Engineer: How does a nanobody grip a helical surface where hydrophobic side chains lie among charged ones? The target is a bacteriocin immunity protein from Streptococcus.

Target: MMLSLNNRDNMLEQIYDLILDSDISDAEREIFLEAKKQLENNSDYLYVVSNLKTSLSPLALQFKLSKKTLHFYGELQKQFPVKDKLWRPGGIFF

Starting nanobody: QVQLVETGGGLVQPGGSLRLSCTASGFTYDINFGTWYRQAPGKQRELVAVILSSPGRTNYTDSVRGRFTISRDNTKNMVYLQMNSLKPEDTAVYYCNVGLTKSWGQGTQVTVSS

Here is the predicted structure of the unmutated complex.
């Protein structure tokens, strides 16, 4: 399955796979469990995306993301780019 | 406050089976997530199995895949681990978690003697 995050069902499928992954950390799994709850409760989609980016950013800065989560985080950044890049040199968000 | 009690451990011969149970109390909201971990002497705690009750999916660490089955009784807030074809390397203290709480139970000892 191609990683396409433009679709709520595709996002949710990716979130399920991440939650079930045996190699991600408990901190990563907690972030994805919250995203699952938000998506299943029909929260605003861009709000869910924003929360994911904000929650994963500290772990990315600390080099604590697993390979699978790092790939997902990269896709999230690529498919939902921030408009104002002058404020965030290097692309790390908190 | 969540309290977790693991039961069902014991001494078993290689090839035998055990069924572990995890009882959660003090928990007041529906959780559709459960995990089992294990820790052998001198080793770090490792994930063994994970379940999402919605959408009804599971996963396992490679060393137990095909031998262990995680399940959950949503009506009782219980998580189970059926362990078949047990091997000496499965010897460990087994711990559950039903909501990624920071609290851990005492665990239950599984010993597989060769």
């Amino acid at each position: 399955m191609m990683l396409s995050l433009n679709n709520r069902d595709n996002m949710l499928e990716q979130i399920y796979d991440l939650i079930l992954d045996s190699d991600i950390s408990d901190a990563e799994r907690e972030i994805f469990l919250e995203a699952k709850k938000q998506l299943e409760n029909n929260s605003d989609y861009l709000y869910v995306v924003s929360n994911l980016k904000t929650s994963l950013s500290p772990l990315a800065l600390q080099f604590k993301l697993s390979k699978k989560t790092l790939h997902f985080y990269g896709e999230l950044q690529k498919q939902f780019p921030v408009k104002d890049k002058l404020w965030r040199p290097g692309g790390i968000f908190f | 406050q969540v309290q977790l009690v693991e039961t069902g451990g014991g001494l078993v011969q290689p090839g035998g089976s055990l069924r572990l149970s995890c009882t959660a109390s003090g928990f007041t909201y529906d959780i559709n997530f459960g995990t089992w971990y294990r820790q052998a002497p001198g080793k770090q705690r490792e994930l063994v199995a994970v379940i999402l009750s919605s959408p009804g999916r599971t996963n396992y660490t490679d060393s137990v895949r095909g031998r262990f089955t995680i399940s959950r009784d949503n009506t009782k807030n219980m998580v189970y681990l059926q362990m078949n074809s047990l091997k000496p390397e499965d010897t460990a203290v087994y711990y559950c978690n039903v909501g990624l709480t920071k609290s851990w139970g005492q665990g239950t000892q599984v010993t597989v003697s060769s």

Analyst: Every structure and binding outcome here comes from computation rather than experiment. Numbering is sequential along each chain, not by antibody convention. Initially, binder F33, V50, L52, P55 and L100 cover the target's Y16, I19, L20 and L33, while binder R57 and K102 pair with target E13 and E30.

Engineer: What do I51→T and L52→R do in CDR2?

Analyst: They are predicted to destabilize the complex greatly. I51 has no persistent contact, but L52 nestles against target Y16, I19, L20 and K36. The variant has no reliable pose, plausibly because arginine brings charge into that largely nonpolar patch.

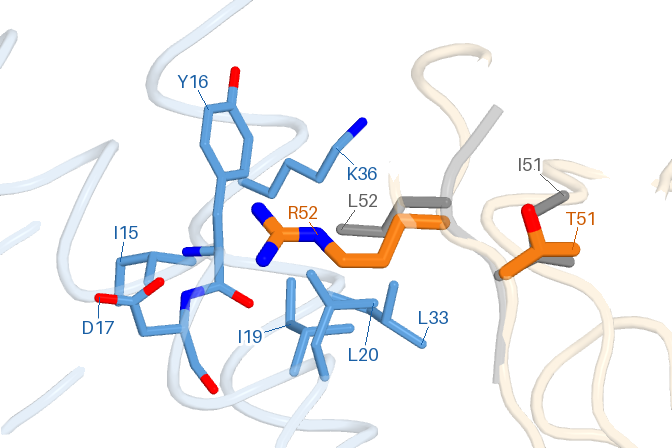
L52→R and I51→T on the earlier pose near target Y16, I19, L20 and K36, with old side chains gray, new ones orange and target residues blue. The close-ups each come from a single predicted structure, whose polar contacts are dashed; the discussion ignores those that don't recur across predictions.

Engineer: And F33→V in CDR1, with L52→Q?

Analyst: Strong destabilization is predicted, with no dependable placement. F33 lies against target I19, R29 and L33. Valine shortens its reach and glutamine makes position 52 polar, so either could be responsible.

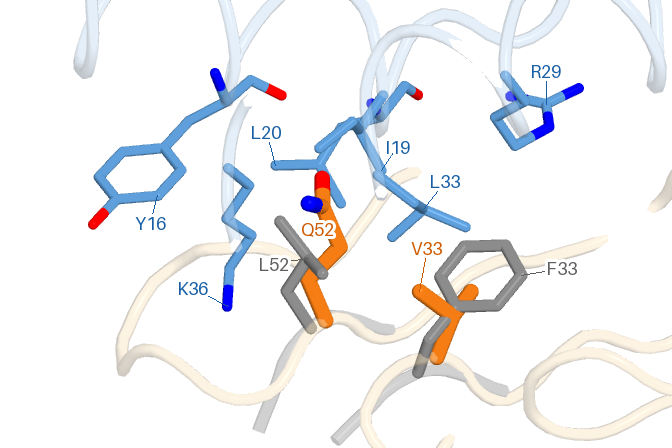
L52→Q and F33→V on the earlier pose, with target Y16, I19, L20, R29 and L33.

Engineer: What about F33→E with P55→W?

Analyst: This pair is predicted to destabilize the complex severely, leaving the pose uncertain. Glutamate may suit target I19 and L33 poorly, and tryptophan may crowd target Y16, where the CDR2 proline rests.

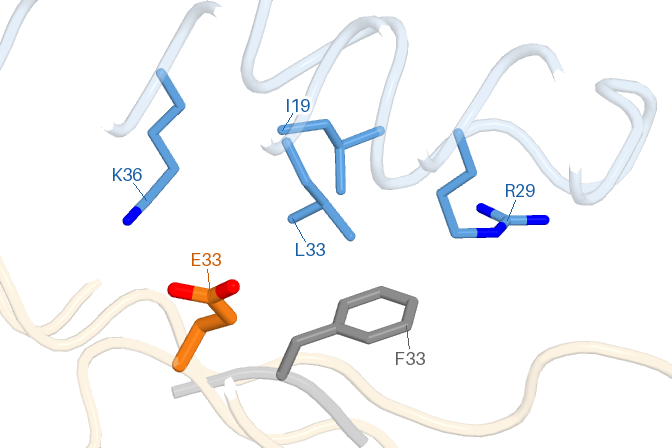
F33→E with target I19, R29, L33 and K36.

Engineer: How does P55→I fare with G99→D and L100→G in CDR3?

Analyst: The prediction is a much less stable complex, without a trustworthy pose. G99 has no lasting contact, whereas L100 leans on target E30 and L33. Removing that side chain is a plausible cause, though it is not isolated.

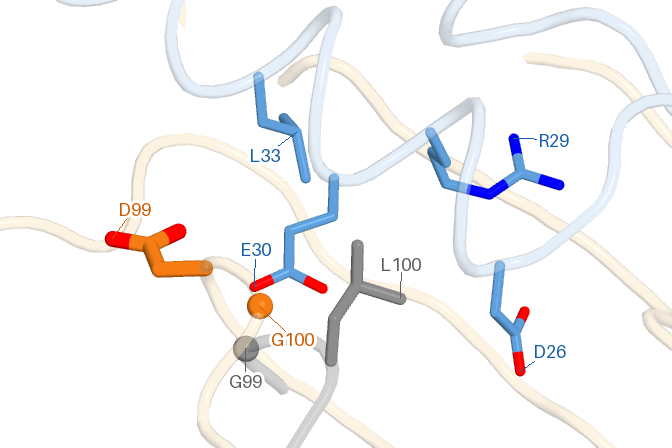
L100→G and G99→D with target D26, R29, E30 and L33.

Engineer: S54→D and P55→S?

Analyst: Together they are predicted to destabilize the complex sharply. The S54 backbone hydrogen-bonds to target K36, and P55 meets target Y16. No clear pose emerges; small, polar serine may cover that ring poorly.

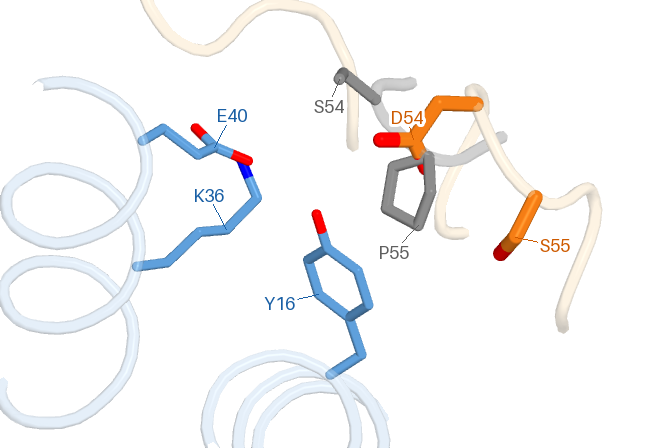
S54→D and P55→S with target Y16, K36 and E40.

Engineer: What follows from N32→E in CDR1, with P55→I?

Analyst: This variant is predicted to stabilize the complex and becomes the incumbent, the design that further substitutions build on. N32 only grazes target K36, while E32 forms a salt bridge with it, despite the like charge of target E40 nearby. I55 keeps the contact with target Y16. The new charge pair may help, but the substitutions share the credit.

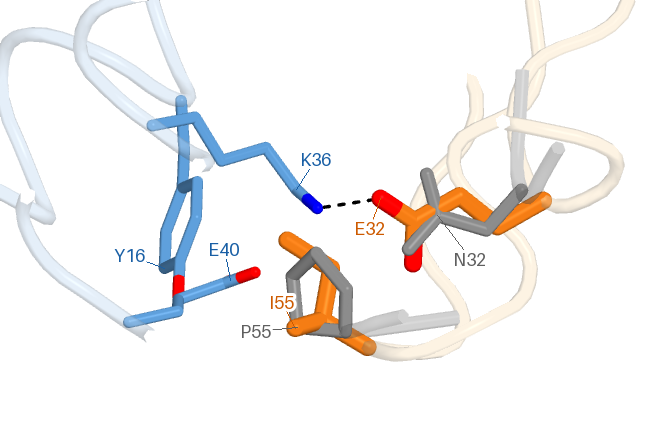
P55→I and N32→E with target Y16, K36 and E40.

Engineer: And F33→L alone?

Analyst: It is predicted to stabilize the complex and is carried forward. Leucine keeps target L33 but gives up I19 and R29. Binder K102 regains its salt bridge to target E30, while binder L100 loses target L33. These mixed changes do not clearly explain the gain.

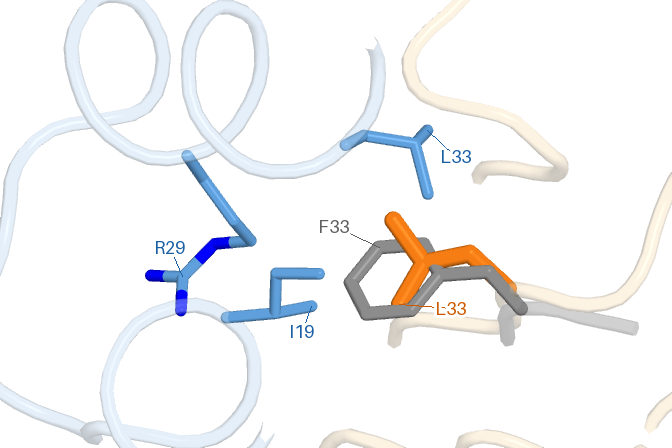
Binder F33→L with target I19, R29 and L33.

Engineer: What about L52→D with G99→I?

Analyst: A large destabilization is predicted, and no credible pose remains. The incumbent's L52 sits against target I19, L20 and K36, while G99 just brushes target L33. Burying aspartate is probably costly, and isoleucine may add crowding.

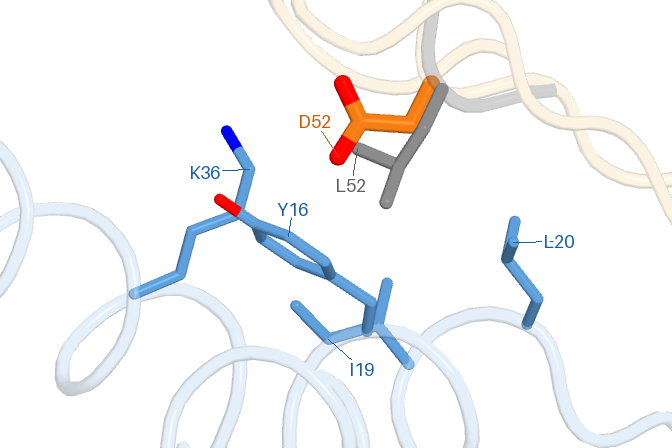
L52→D with target Y16, I19, L20 and K36.

Engineer: Suppose the binder takes L33→I, I55→V and G99→L.

Analyst: That is predicted to destabilize the complex greatly. Yet I33 touches target R29 as well as L33, V55 retains target Y16, and S54 gains a hydrogen bond to target K36. L99 finds no steady partner. The contacts do not account for the loss.

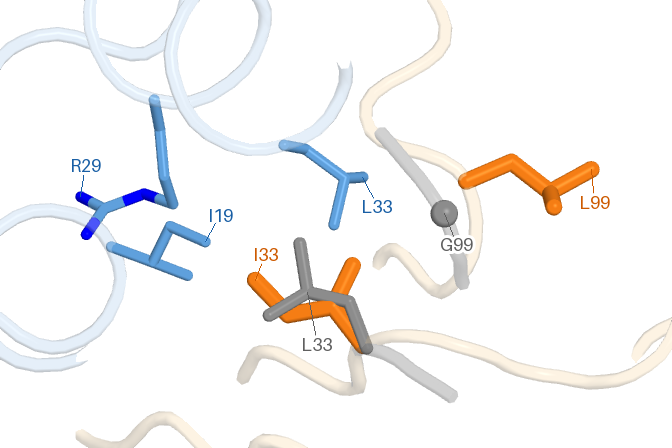
Binder L33→I and G99→L with target I19, R29 and L33.

Engineer: How about I51→L and R57→E in CDR2?

Analyst: They are predicted to destabilize the complex heavily. R57 bridges to target E13 and D17; glutamate keeps its contact with target L20 but loses both bridges. Position 51 loses only a glancing touch on L20. Charge reversal beside two acids is the likelier cause, outweighing a new hydrogen bond from binder S54 to target K36.

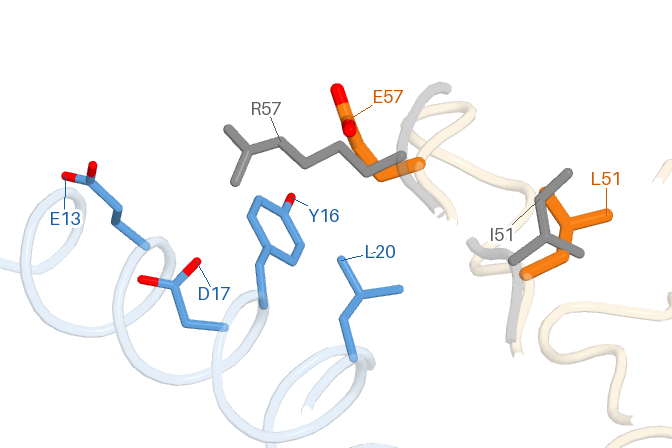
R57→E and I51→L with target E13, Y16, D17 and L20.

Engineer: L52→F with I55→V?

Analyst: The complex is predicted to be far less stable, and the binder sits differently. F52 meets target E13 and Y16 instead of I19, L20 and K36, while V55 leaves target Y16 and hardly reaches E13. Perhaps the ring cannot fit leucine's space.

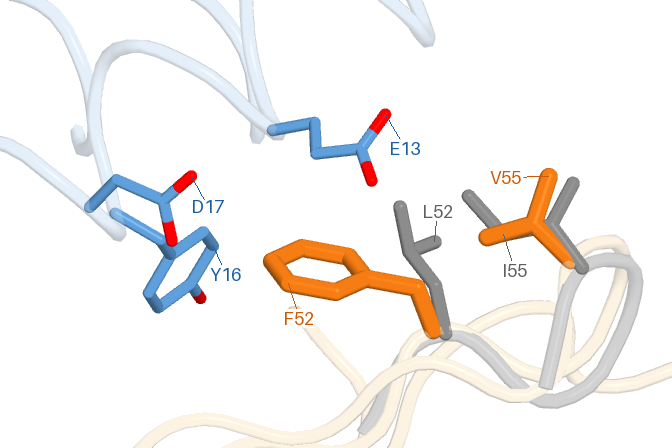
L52→F and I55→V, with the old binder overlaid on the new pose, near target E13, Y16 and D17.

Engineer: What happens with R57→P and G99→Y?

Analyst: Severe destabilization is predicted, with no settled pose. Proline cannot replace arginine's salt bridges to target E13 and D17, and tyrosine may be too bulky near target L33.

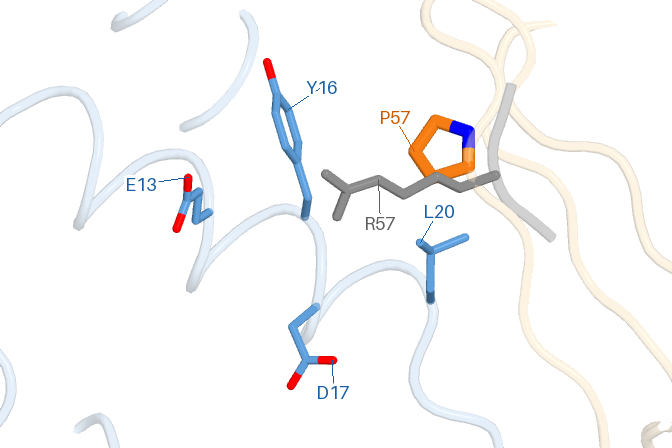
R57→P with target E13, Y16, D17 and L20.

Engineer: And L52→F with N59→R?

Analyst: These are predicted to destabilize the complex greatly, leaving its geometry unresolved. N59, in CDR2, rests on target L20 and hydrogen-bonds to its backbone. Enlarging two residues around L20 may spoil the fit.

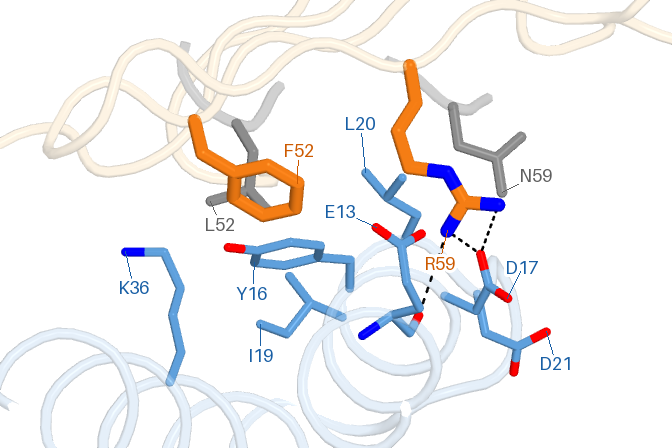
L52→F and N59→R with target Y16, I19, L20, D21 and K36.

Engineer: What of L52→H, I55→V and K102→S?

Analyst: They too are predicted to destabilize it strongly, without a convincing pose. Histidine puts a polar ring by target I19 and L20, valine offers target Y16 less surface, and serine removes the CDR3 charge paired with target E30. Any could contribute.

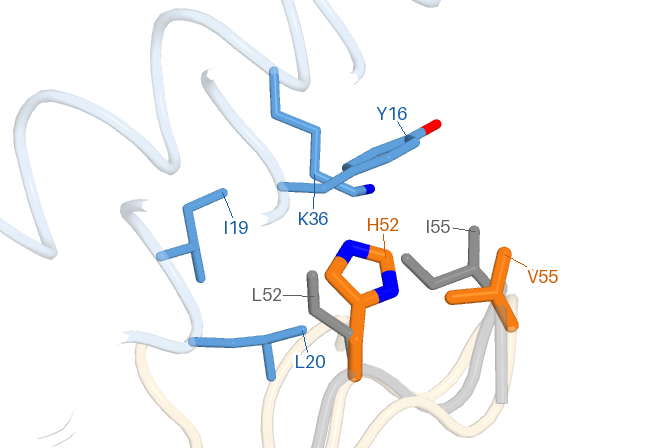
L52→H and I55→V on the earlier pose, with target Y16, I19, L20 and K36.

Engineer: How do S53→P and G56→N fare in CDR2?

Analyst: They are predicted to stabilize the complex, giving a new incumbent. Neither position steadily contacts the target before or after. Binder E32 exchanges its salt bridge with target K36 for packing against K37, and is no longer close to E40. Proline might stiffen the loop, but direct contacts offer no explanation.

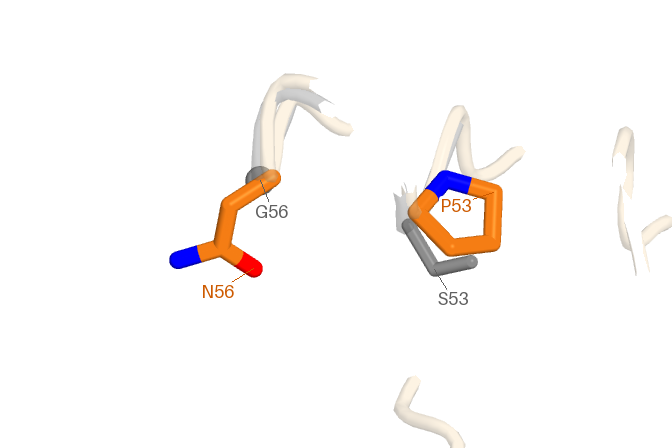
S53→P and G56→N, with no target residue near enough to draw.

Engineer: L52→I alone?

Analyst: Predicted stability is essentially unchanged, so the incumbent stays. Both isomers contact target Y16, I19, L20 and K36, consistent with their similar size and nonpolar character.

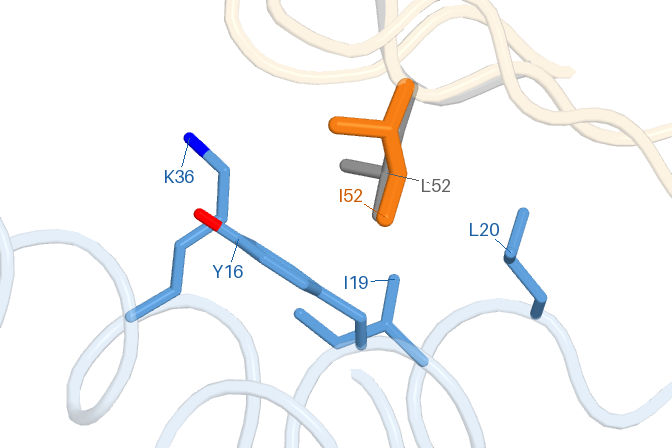
L52→I with target Y16, I19, L20 and K36.

Engineer: And L52→I together with D30→T and G99→D?

Analyst: This combination is predicted to stabilize the complex and is kept. I52 holds target Y16, I19 and L20 but drops K36. CDR1 position 30 still has no steady contact, and D99, like glycine, only skims target L33. Binder E32 recovers its bridge to target K36, again near E40, and binder L33 reaches target I19. Since L52→I alone is neutral, the gain probably involves one or both of its companions.

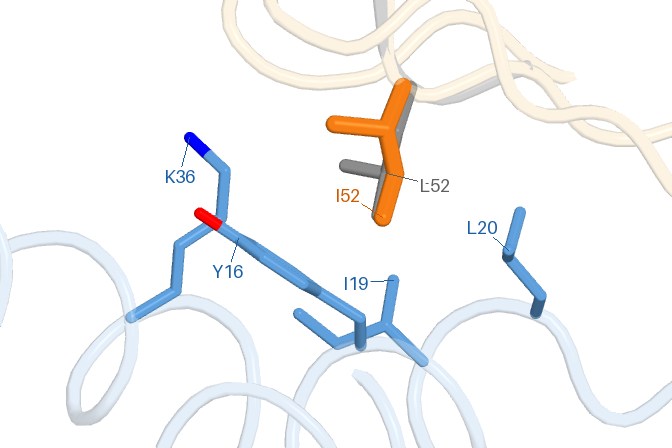
L52→I beside target Y16, I19, L20 and K36.

Engineer: Which design comes out best overall?

Analyst: That incumbent, whose complex is predicted to be far more stable than the starting one. It carries D30→T, N32→E, F33→L, L52→I, S53→P, P55→I, G56→N and G99→D.

Final nanobody: QVQLVETGGGLVQPGGSLRLSCTASGFTYTIELGTWYRQAPGKQRELVAVIIPSINRTNYTDSVRGRFTISRDNTKNMVYLQMNSLKPEDTAVYYCNVDLTKSWGQGTQVTVSS

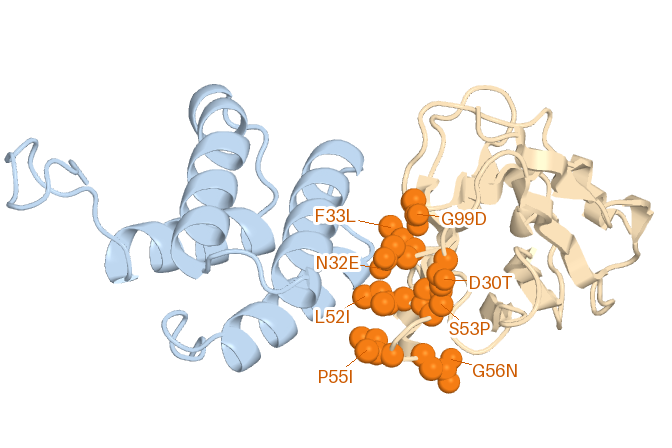
The final complex, with the target pale blue, the binder pale orange and side chains that differ from the start as orange spheres.

Engineer: So what does this target want from a binder?

Analyst: The predictions favor an aliphatic center: leucine or isoleucine at binder 52 against target Y16, I19 and L20, leucine at binder 33 against target I19, R29 and L33, isoleucine at 55 on target Y16, and L100 over target R29, E30 and L33.

Around it they favor complementary charges, with binder E32, R57 and K102 facing target K36, E13 and E30. Binder N59 and framework Y37 supply hydrogen bonds to the target's L20 backbone and D26.

They disfavor variants that put charged, polar or aromatic residues at 52, remove the positive charge at 57, or strip the side chain from 100. Those changes all come with other substitutions, so their individual costs remain inferences.